# Fitting an antibody Fv to a BetR domain

An arginine near the end of a helix marks this site on the BetR N-terminal domain-containing transcription regulator from Rothia. Beside it lie a short loop and further basic side chains.

Target: MYFMNTGRSISVEVGMNVRAELARSGQTIAAAATALNMSAPAFRRRLKGQVPFNVAELKEIQRITGTPFSDLVKVTEKAIAV

Starting Fv: VH: EVQLQESGPSLVKPSQTLSLTCSVTGDVFPREAWSWIRKFPGNKLEYMGYITFRGETNYHPSLKSRISITRDTSKNQHYLQLSSVTTEDTATYYCANNRGEYWGEGTLVTVSA VL: DIVLTQSPATLSVTPGDSVSLSCRASQSVDDDLHWYQQKSHESPRLLIKYANQLLSGIPSRFSGSGSGTDFTLSINSVETEDFGMYFCQQVEEYPRTFGGGTKLEIK

Here is the predicted structure of the unmutated complex.
């Protein structure tokens, strides 16, 4: 299968991981955005992979969720097979 | 596999406190948040609130004055208390993880004089 | 609170039919919309998360689509085990809210 390299699919996967870990840990999007010193709309753009999370932002997500950094950045092996 | 089970009285009198326990068994994900949801007669579902792995709570605004969600991590249990109940609180009560992947079997609580 | 309106309230079909269930939100919920199935005497079962992500173990005849305010759950070739209630849930903001449900029943 041909995969179009958009960089956005990696950013989308990381955003999906962050959203899932916020839900798992019970952290609200508003609280997470505040913790990252950004607006909720800016945070949601990162959750959707429209803007990639940077390392500092992911470290803060790790702090509030307790999720290992490696889990936040992992790419699932079936993400684009379809 | 993670399993959840609600327990507690099935009949509560008006003005009393409804108290339920959710017992969690199996291979629990670390740092999980736990939710309570209820289903009214007529199939209306209401998300009541949750407790985080740090013990922080978030409650439905309409319930905030009457609800308490607590936990005992050593027993893998979390608890719902709903005070000052009326017949409008009659529902099937479910516990679930906050992502909605695992649900208990549900327990019907009837509030009646 | 975000109101989710599901339609139809009841859908009567014969096994083998393909169906679509609608969920409409009172304001945008982006793709923060889940679908649950609840059969008689069972607890809710998460089928689809975030509008279109099918959970592991859910048959591929189930699919979800939509974003913003209009969402669809599709069942391709309904089987007898599919009859029951279907609920959408928004997880965009707290309190999370559910739709009123669609009952899928045998004709």
């Amino acid at each position: 299968m041909y995969f179009m390299n958009t960089g956005r699919s990696i950013s989308v996967e990381v955003g999906m991981n962050v959203r899932a870990e916020l839900a798992r840990s019970g952290q609200t999007i508003a609280a997470a955005a505040t913790a990252l010193n950004m607006s909720a709309p800016a945070f949601r753009r990162r959750l959707k992979g429209q803007v990639p999370f940077n390392v500092a932002e992911l470290k803060e997500i790790q702090r509030i969720t307790g999720t290992p950094f490696s889990d936040l950045v992992k790419v699932t092996e079936k993400a684009i097979a379809v | 596999e993670v399993q959840l089970q609600e327990s507690g009285p099935s009949l509560v009198k008006p003005s009393q406190t409804l108290s339920l326990t959710c017992s969690v068994t199996g291979d629990v994900f670390p740092r999980e948040a736990w939710s309570w949801i209820r289903k009214f007669p007529g199939n209306k579902l209401e998300y009541m609130g949750y407790i985080t792995f740090r013990g922080e709570t978030n409650y439905h605004p309409s319930l905030k004055s009457r609800i308490s969600i607590t936990r005992d991590t050593s027993k893998n249990q979390h608890y719902l208390q709903l005070s000052s109940v009326t017949t409008e609180d009659t529902a099937t009560y479910y516990c679930a993880n906050n992502r909605g992947e695992y649900w208990g079997e549900g327990t019907l609580v009837t509030v009646s004089a | 609170d975000i109101v989710l309106t599901q339609s139809p309230a009841t859908l009567s079909v014969t096994p083998g039919d393909s169906v679509s269930l609608s969920c409409r939100a009172s304001q945008s919920v982006d793709d923060d919309l889940h679908w649950y199935q609840q059969k008689s005497h069972e607890s809710p079962r998460l089928l689809i998360k975030y509008a279109n992500q099918l959970l592991s173990g859910i048959p591929s005849r189930f699919s979800g689509s939509g974003s913003g305010t209009d969402f669809t759950l599709s069942i391709n070739s309904v089987e007898t085990e599919d009859f029951g209630m279907y609920f959408c849930q928004q997880v965009e903001e707290y309190p999370r809210t559910f739709g009123g449900g669609t009952k899928l029943e045998i004709k």

All structures were modelled, and every effect on binding described here was scored by computer rather than measured. Numbering runs sequentially along each chain. Antibody residues carry VH or VL, and unprefixed residues belong to the target.

Initially, VH gripped the main chain around that arginine, R24, while acidic VL residues faced R19, R44 and K48. Each round altered the best design so far, the incumbent.

## Round 1: VH R54D + VL Y50F

VH R54, in CDR-H2, hydrogen-bonded to the backbone of R63 and I64, and VL Y50 lay against R19. The variant was a far poorer predicted binder, with no reliable pose. Aspartate cannot donate hydrogen bonds to carbonyls, a possible cause, though the substitutions were not separated.

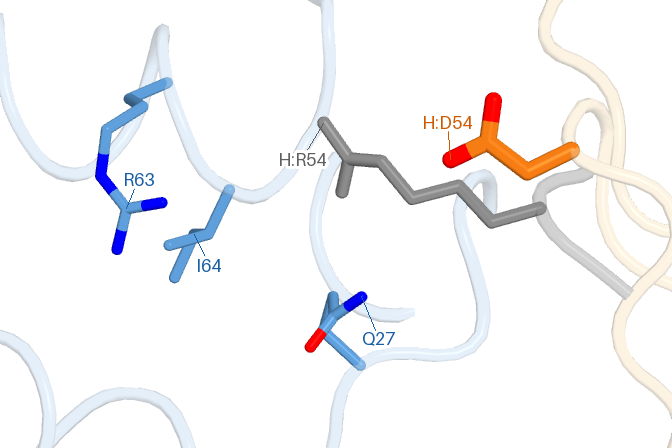
VH R54D near Q27, R63 and I64, with the old side chain gray, the new one orange and target residues blue. Each close-up shows one of several predicted models, with close polar atoms joined by dashes; a bond that most other predictions lack is treated as absent in the text.

## Round 2: VL D32L

VL D32, in CDR-L1, formed salt bridges with R19 and R44. Leucine gave a poorer predicted binder that could not be placed confidently. A hydrocarbon side chain probably left these arginines without a needed charge partner.

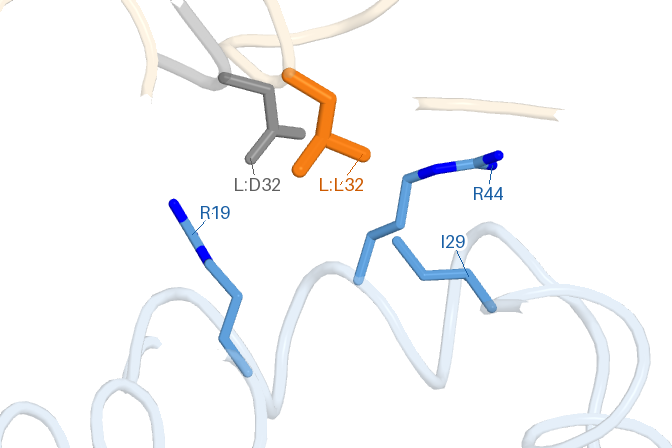
VL D32L near R19, I29 and R44.

## Round 3: VH R31L + VL D30E

VH R31 hydrogen-bonded to R24 through its own backbone and to the main chain of G66, while VL D30 paired with K48. A much poorer predicted binder resulted, its pose uncertain. Leucine removed a polar side chain and glutamate lengthened an acidic one, and either could have been responsible.

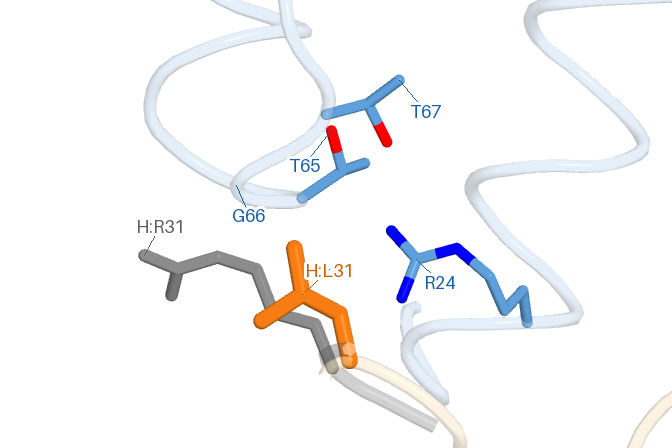
VH R31L near R24, T65, G66 and T67.

## Round 4: VH A33M

VH A33, in CDR-H1, shared a main-chain hydrogen bond with R24 and touched S25. With methionine, the Fv was a far poorer predicted binder and lacked a dependable pose. Backbones this close probably left no room for a long side chain.

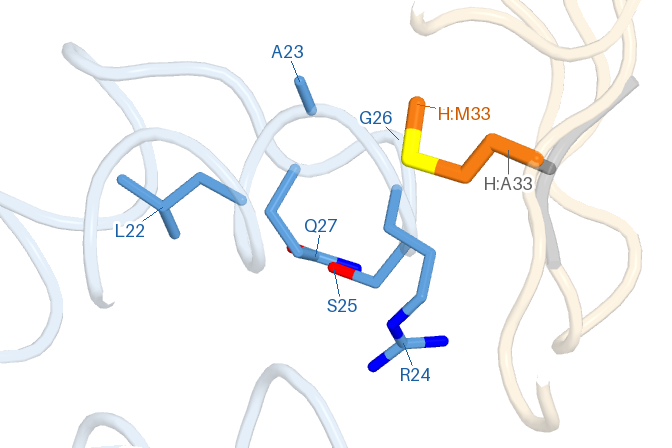
VH A33M overlaid on the earlier pose, near the target stretch from L22 to Q27.

## Round 5: VL D30G

VL D30 made a salt bridge to K48. The glycine variant was a much poorer predicted binder, and no convincing complex emerged. Removing the side chain sacrificed contact with the basic patch and may also have loosened CDR-L1.

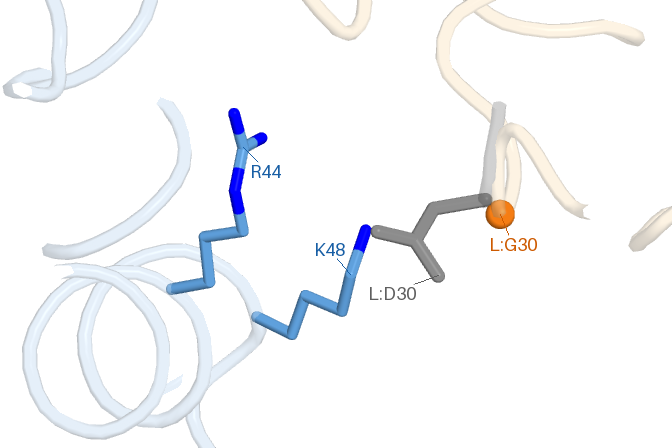
VL D30G near R44 and K48.

## Round 6: VH R99Y

VH R99, in CDR-H3, rested against A23 and R24. Tyrosine made a comparable predicted binder, so the incumbent stayed. The ring kept those contacts and reached A20, while VH E101 gained a salt bridge to R24 and VH P30 lost its hydrogen bond there. Positive charge appeared dispensable at this position.

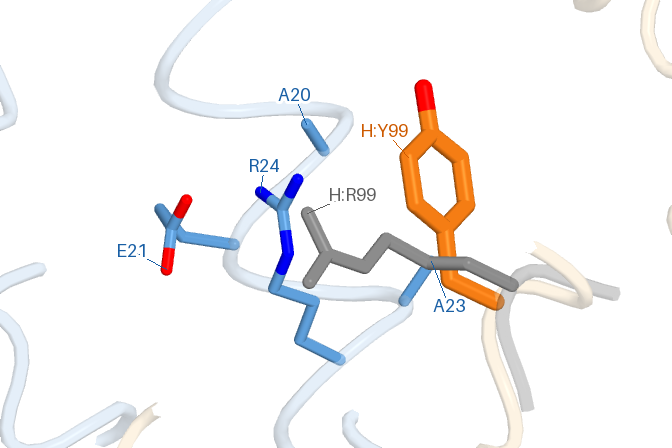
VH R99Y near A20, E21, A23 and R24.

## Round 7: VH T52N + VL D32E

VH T52 touched G26, and VL D32 bridged R19 and R44. Together the substitutions produced a better predicted binder, which became the incumbent.

VH N52 hydrogen-bonded to the S25 backbone. VL E32 kept the R19 salt bridge and touched I29, preserving the charge that leucine had removed. Elsewhere, VH R31 traded its G66 hydrogen bond for a salt bridge to D71, and VH E32 paired with R24. Neither substitution could be credited alone.

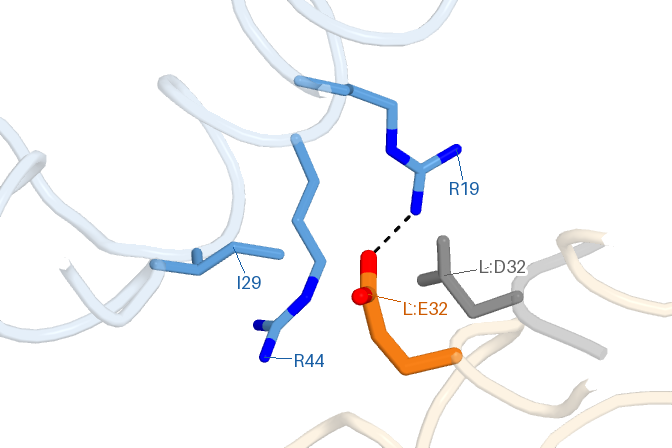
VL D32E near R19, I29 and R44.

## Round 8: VH N52T + VL D30Y + VL V91P

VH N52 bonded to S25, VL D30 now paired with both R44 and K48, and VL V91 had no steady target contact. This combination was a better predicted binder and was carried forward.

The restored VH T52 touched G26 again, and VL P91 made no lasting contact. VL Y30 lay against R44, which also gained a salt bridge from VL E32. Aromatic rings can stack against arginine, so tyrosine may have supplied contact that glycine could not. Its individual contribution was unresolved, but an acid was evidently not essential here.

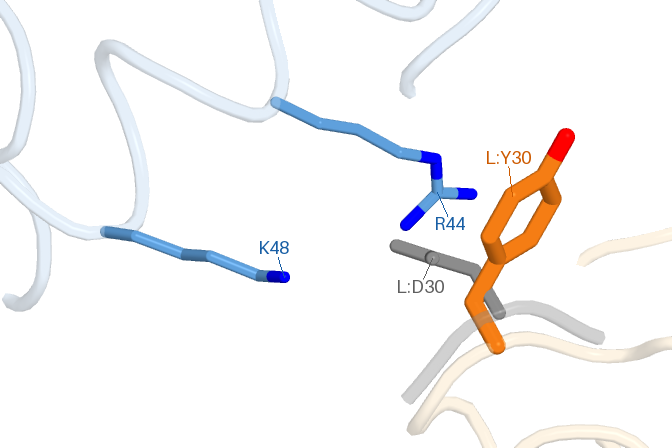
VL D30Y near R44 and K48.

## Round 9: VH P30R

VH P30 by now only grazed R24. Arginine yielded a better predicted binder and a new incumbent.

VH R30 itself had no steady target contact. VH F53 gained a main-chain hydrogen bond with S25, while VH E32 lost its salt bridge to R24. Releasing proline's backbone constraint may have let the loops settle differently, although the contacts did not clearly explain the gain.

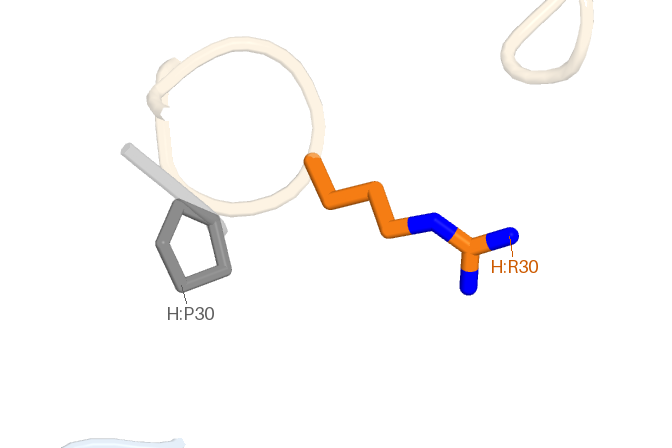
VH P30R, with the old binder overlaid on the new pose and no target residue close enough to draw.

## Round 10: VH E32G + VH R54N + VL E93N

VH E32 skimmed R24 and VL E93 skimmed R44, while VH R54 bonded to the R63 and I64 backbone. The variant was neither a better nor a poorer predicted binder, and was not kept.

VH G32 remained marginal, VH N54 only brushed Q27, and VL N93 lacked steady contact. VH R99 gained a hydrogen bond to the A20 backbone. The VH R54 bonds were thus expendable in this setting, perhaps through compensation.

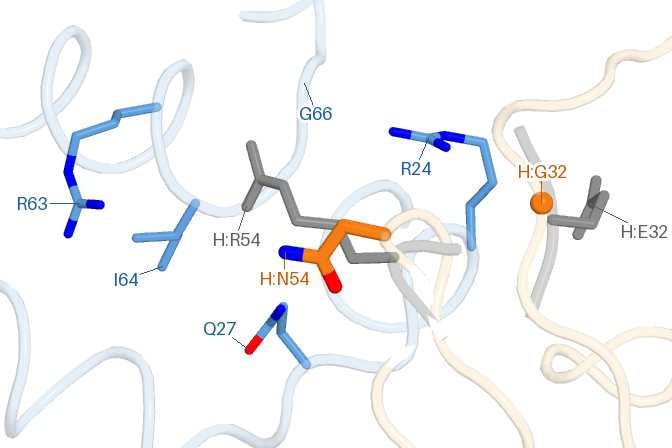
VH R54N + VH E32G near R24, Q27, R63, I64 and G66.

## Round 11: VH A33L + VH Y50F + VL Y50T

VH A33 held the R24 backbone, VH Y50 touched G26, and VL Y50 met R19. The result was a far poorer predicted binder with no trustworthy pose. Crowding by leucine would agree with round 4, but either tyrosine substitution could also have contributed.

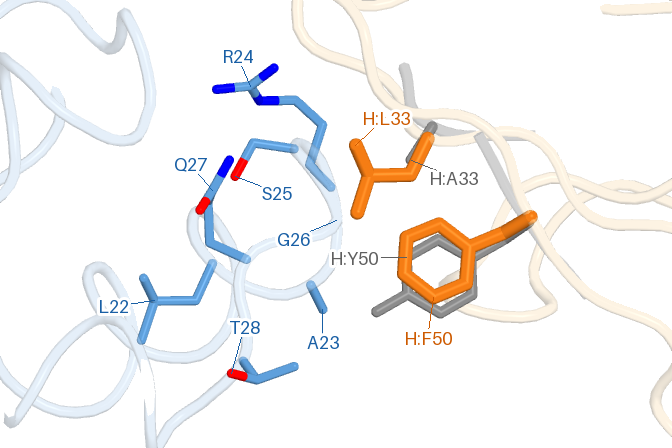
VH Y50F + VH A33L overlaid on the earlier pose, near the target stretch from L22 to T28.

## Round 12: VH R31E + VH F53Y + VH R99M

VH R31 bonded to R24 through its backbone, despite their like charges. VH F53 bonded to S25 and nestled against it, I64, T65 and G66, while VH R99 covered A23 and R24. These substitutions made a much poorer predicted binder.

VH E31 and VH M99 barely reached the target, and VH Y53 retained only T65, hydrogen-bonding to its backbone. Offering R24 an opposite charge produced no salt bridge, and the combined loss of close fit probably explained the decline.

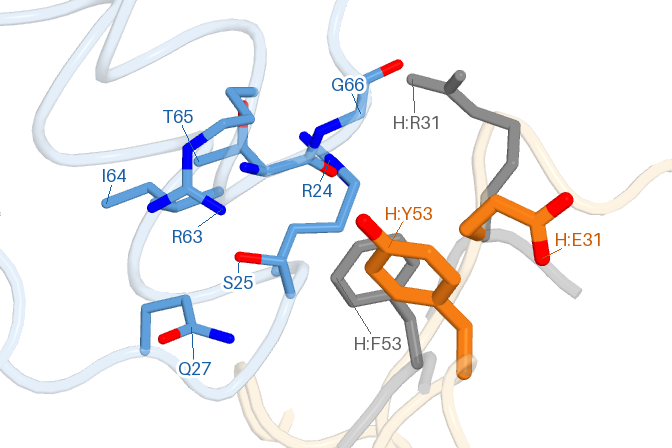
VH F53Y + VH R31E near R24, S25, Q27 and R63 to G66.

## Round 13: VL L55V

VL L55, in CDR-L2, had no steady contact with the target. Valine gave an equivalent predicted binder, leaving the incumbent in place. It too stayed clear of the interface, which probably explained the indifference.

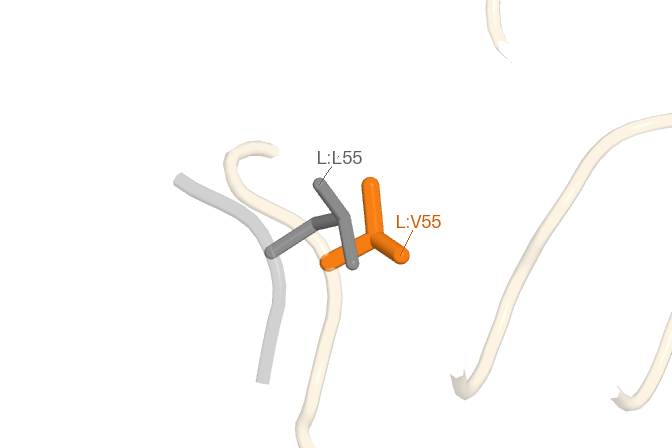
VL L55V, with no target residue close enough to draw.

## Round 14: VH F53Q + VH E56S

VH F53 lay among S25, I64, T65 and G66, whereas VH E56 merely grazed Q27. This pair made the Fv a poorer predicted binder.

VH Q53 bonded to the T65 backbone but lost the ring's contacts, and VH S56 made no steady contact. As in round 12, a polar bond seemed a weak replacement for phenylalanine's fit, though neither round isolated that position.

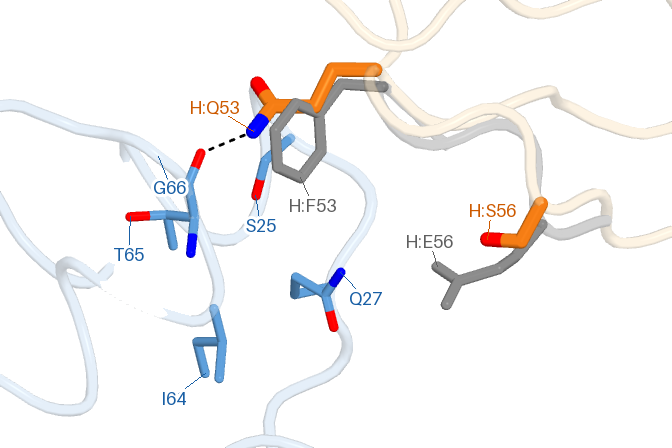
VH F53Q + VH E56S near S25, Q27, I64, T65 and G66.

## Round 15: VH R54S + VL D31Y

VH R54 bonded to the R63 and I64 backbone, and VL D31 formed salt bridges with R19 and K48. The variant was a far poorer predicted binder.

VH S54 lost contact, and VL Y31 simply leaned on K48. Since round 10 had tolerated losing the VH R54 bonds, the missing VL salt bridges were the likelier, though unproven, cause.

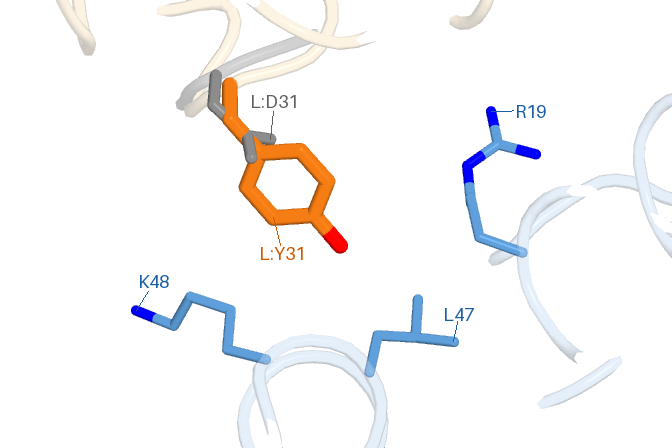
VL D31Y near R19, L47 and K48.

## Round 16: VL E92S

VL E92, in CDR-L3, now touched T28 and I29 and hydrogen-bonded to the I29 backbone. Serine alone made a much poorer predicted binder.

VL S92 bonded to R44 instead, and VH R54 lost its bond to I64. Glutamate probably capped exposed backbone NH groups where a target helix begins, a spot serine was too short to reach.

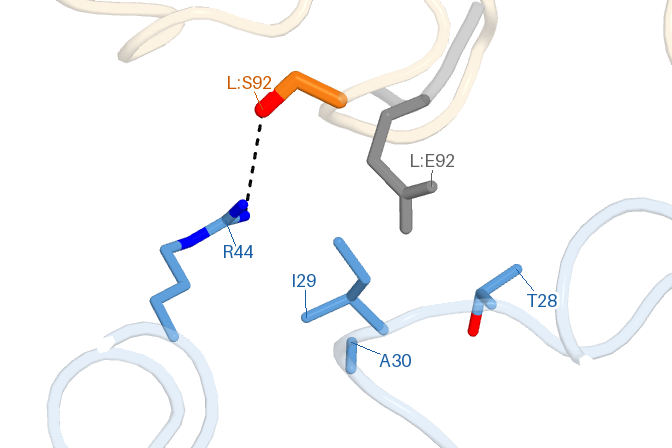
VL E92S near T28, I29, A30 and R44.

## What the predictions favored

The best design came from round 9 and carried VH P30R + VL D30Y + VL D32E + VL V91P. It was a far better predicted binder than the starting Fv, with a confidently modelled interface.

Final Fv: VH: EVQLQESGPSLVKPSQTLSLTCSVTGDVFRREAWSWIRKFPGNKLEYMGYITFRGETNYHPSLKSRISITRDTSKNQHYLQLSSVTTEDTATYYCANNRGEYWGEGTLVTVSA VL: DIVLTQSPATLSVTPGDSVSLSCRASQSVYDELHWYQQKSHESPRLLIKYANQLLSGIPSRFSGSGSGTDFTLSINSVETEDFGMYFCQQPEEYPRTFGGGTKLEIK

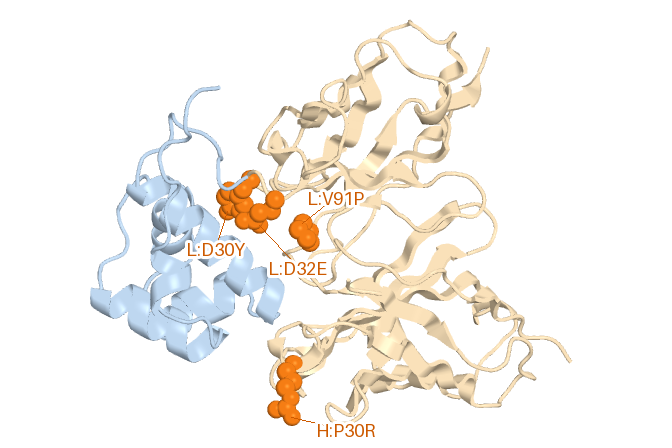
The final complex, with the target pale blue, the binder pale orange and side chains that differ from the start as orange spheres.

Around A23 to G26, the predictions favored a close main-chain grip by VH R31, VH A33, VH F53 and VH N98. That went with a small side chain at VH 33, phenylalanine at VH 53, and arginine or tyrosine at VH 99. Arginine outperformed proline at VH 30, apparently indirectly.

For the basic patch of R19, R44 and K48, the predictions favored acids at VL 31 and VL 32, accommodated tyrosine at VL 30, and preferred glutamate at VL 92 to reach the I29 backbone. They argued against bulk at VH 33, glycine at VL 30, leucine at VL 32 and serine at VL 92, and more tentatively against polar replacements for VH F53 or loss of the charge at VL 31.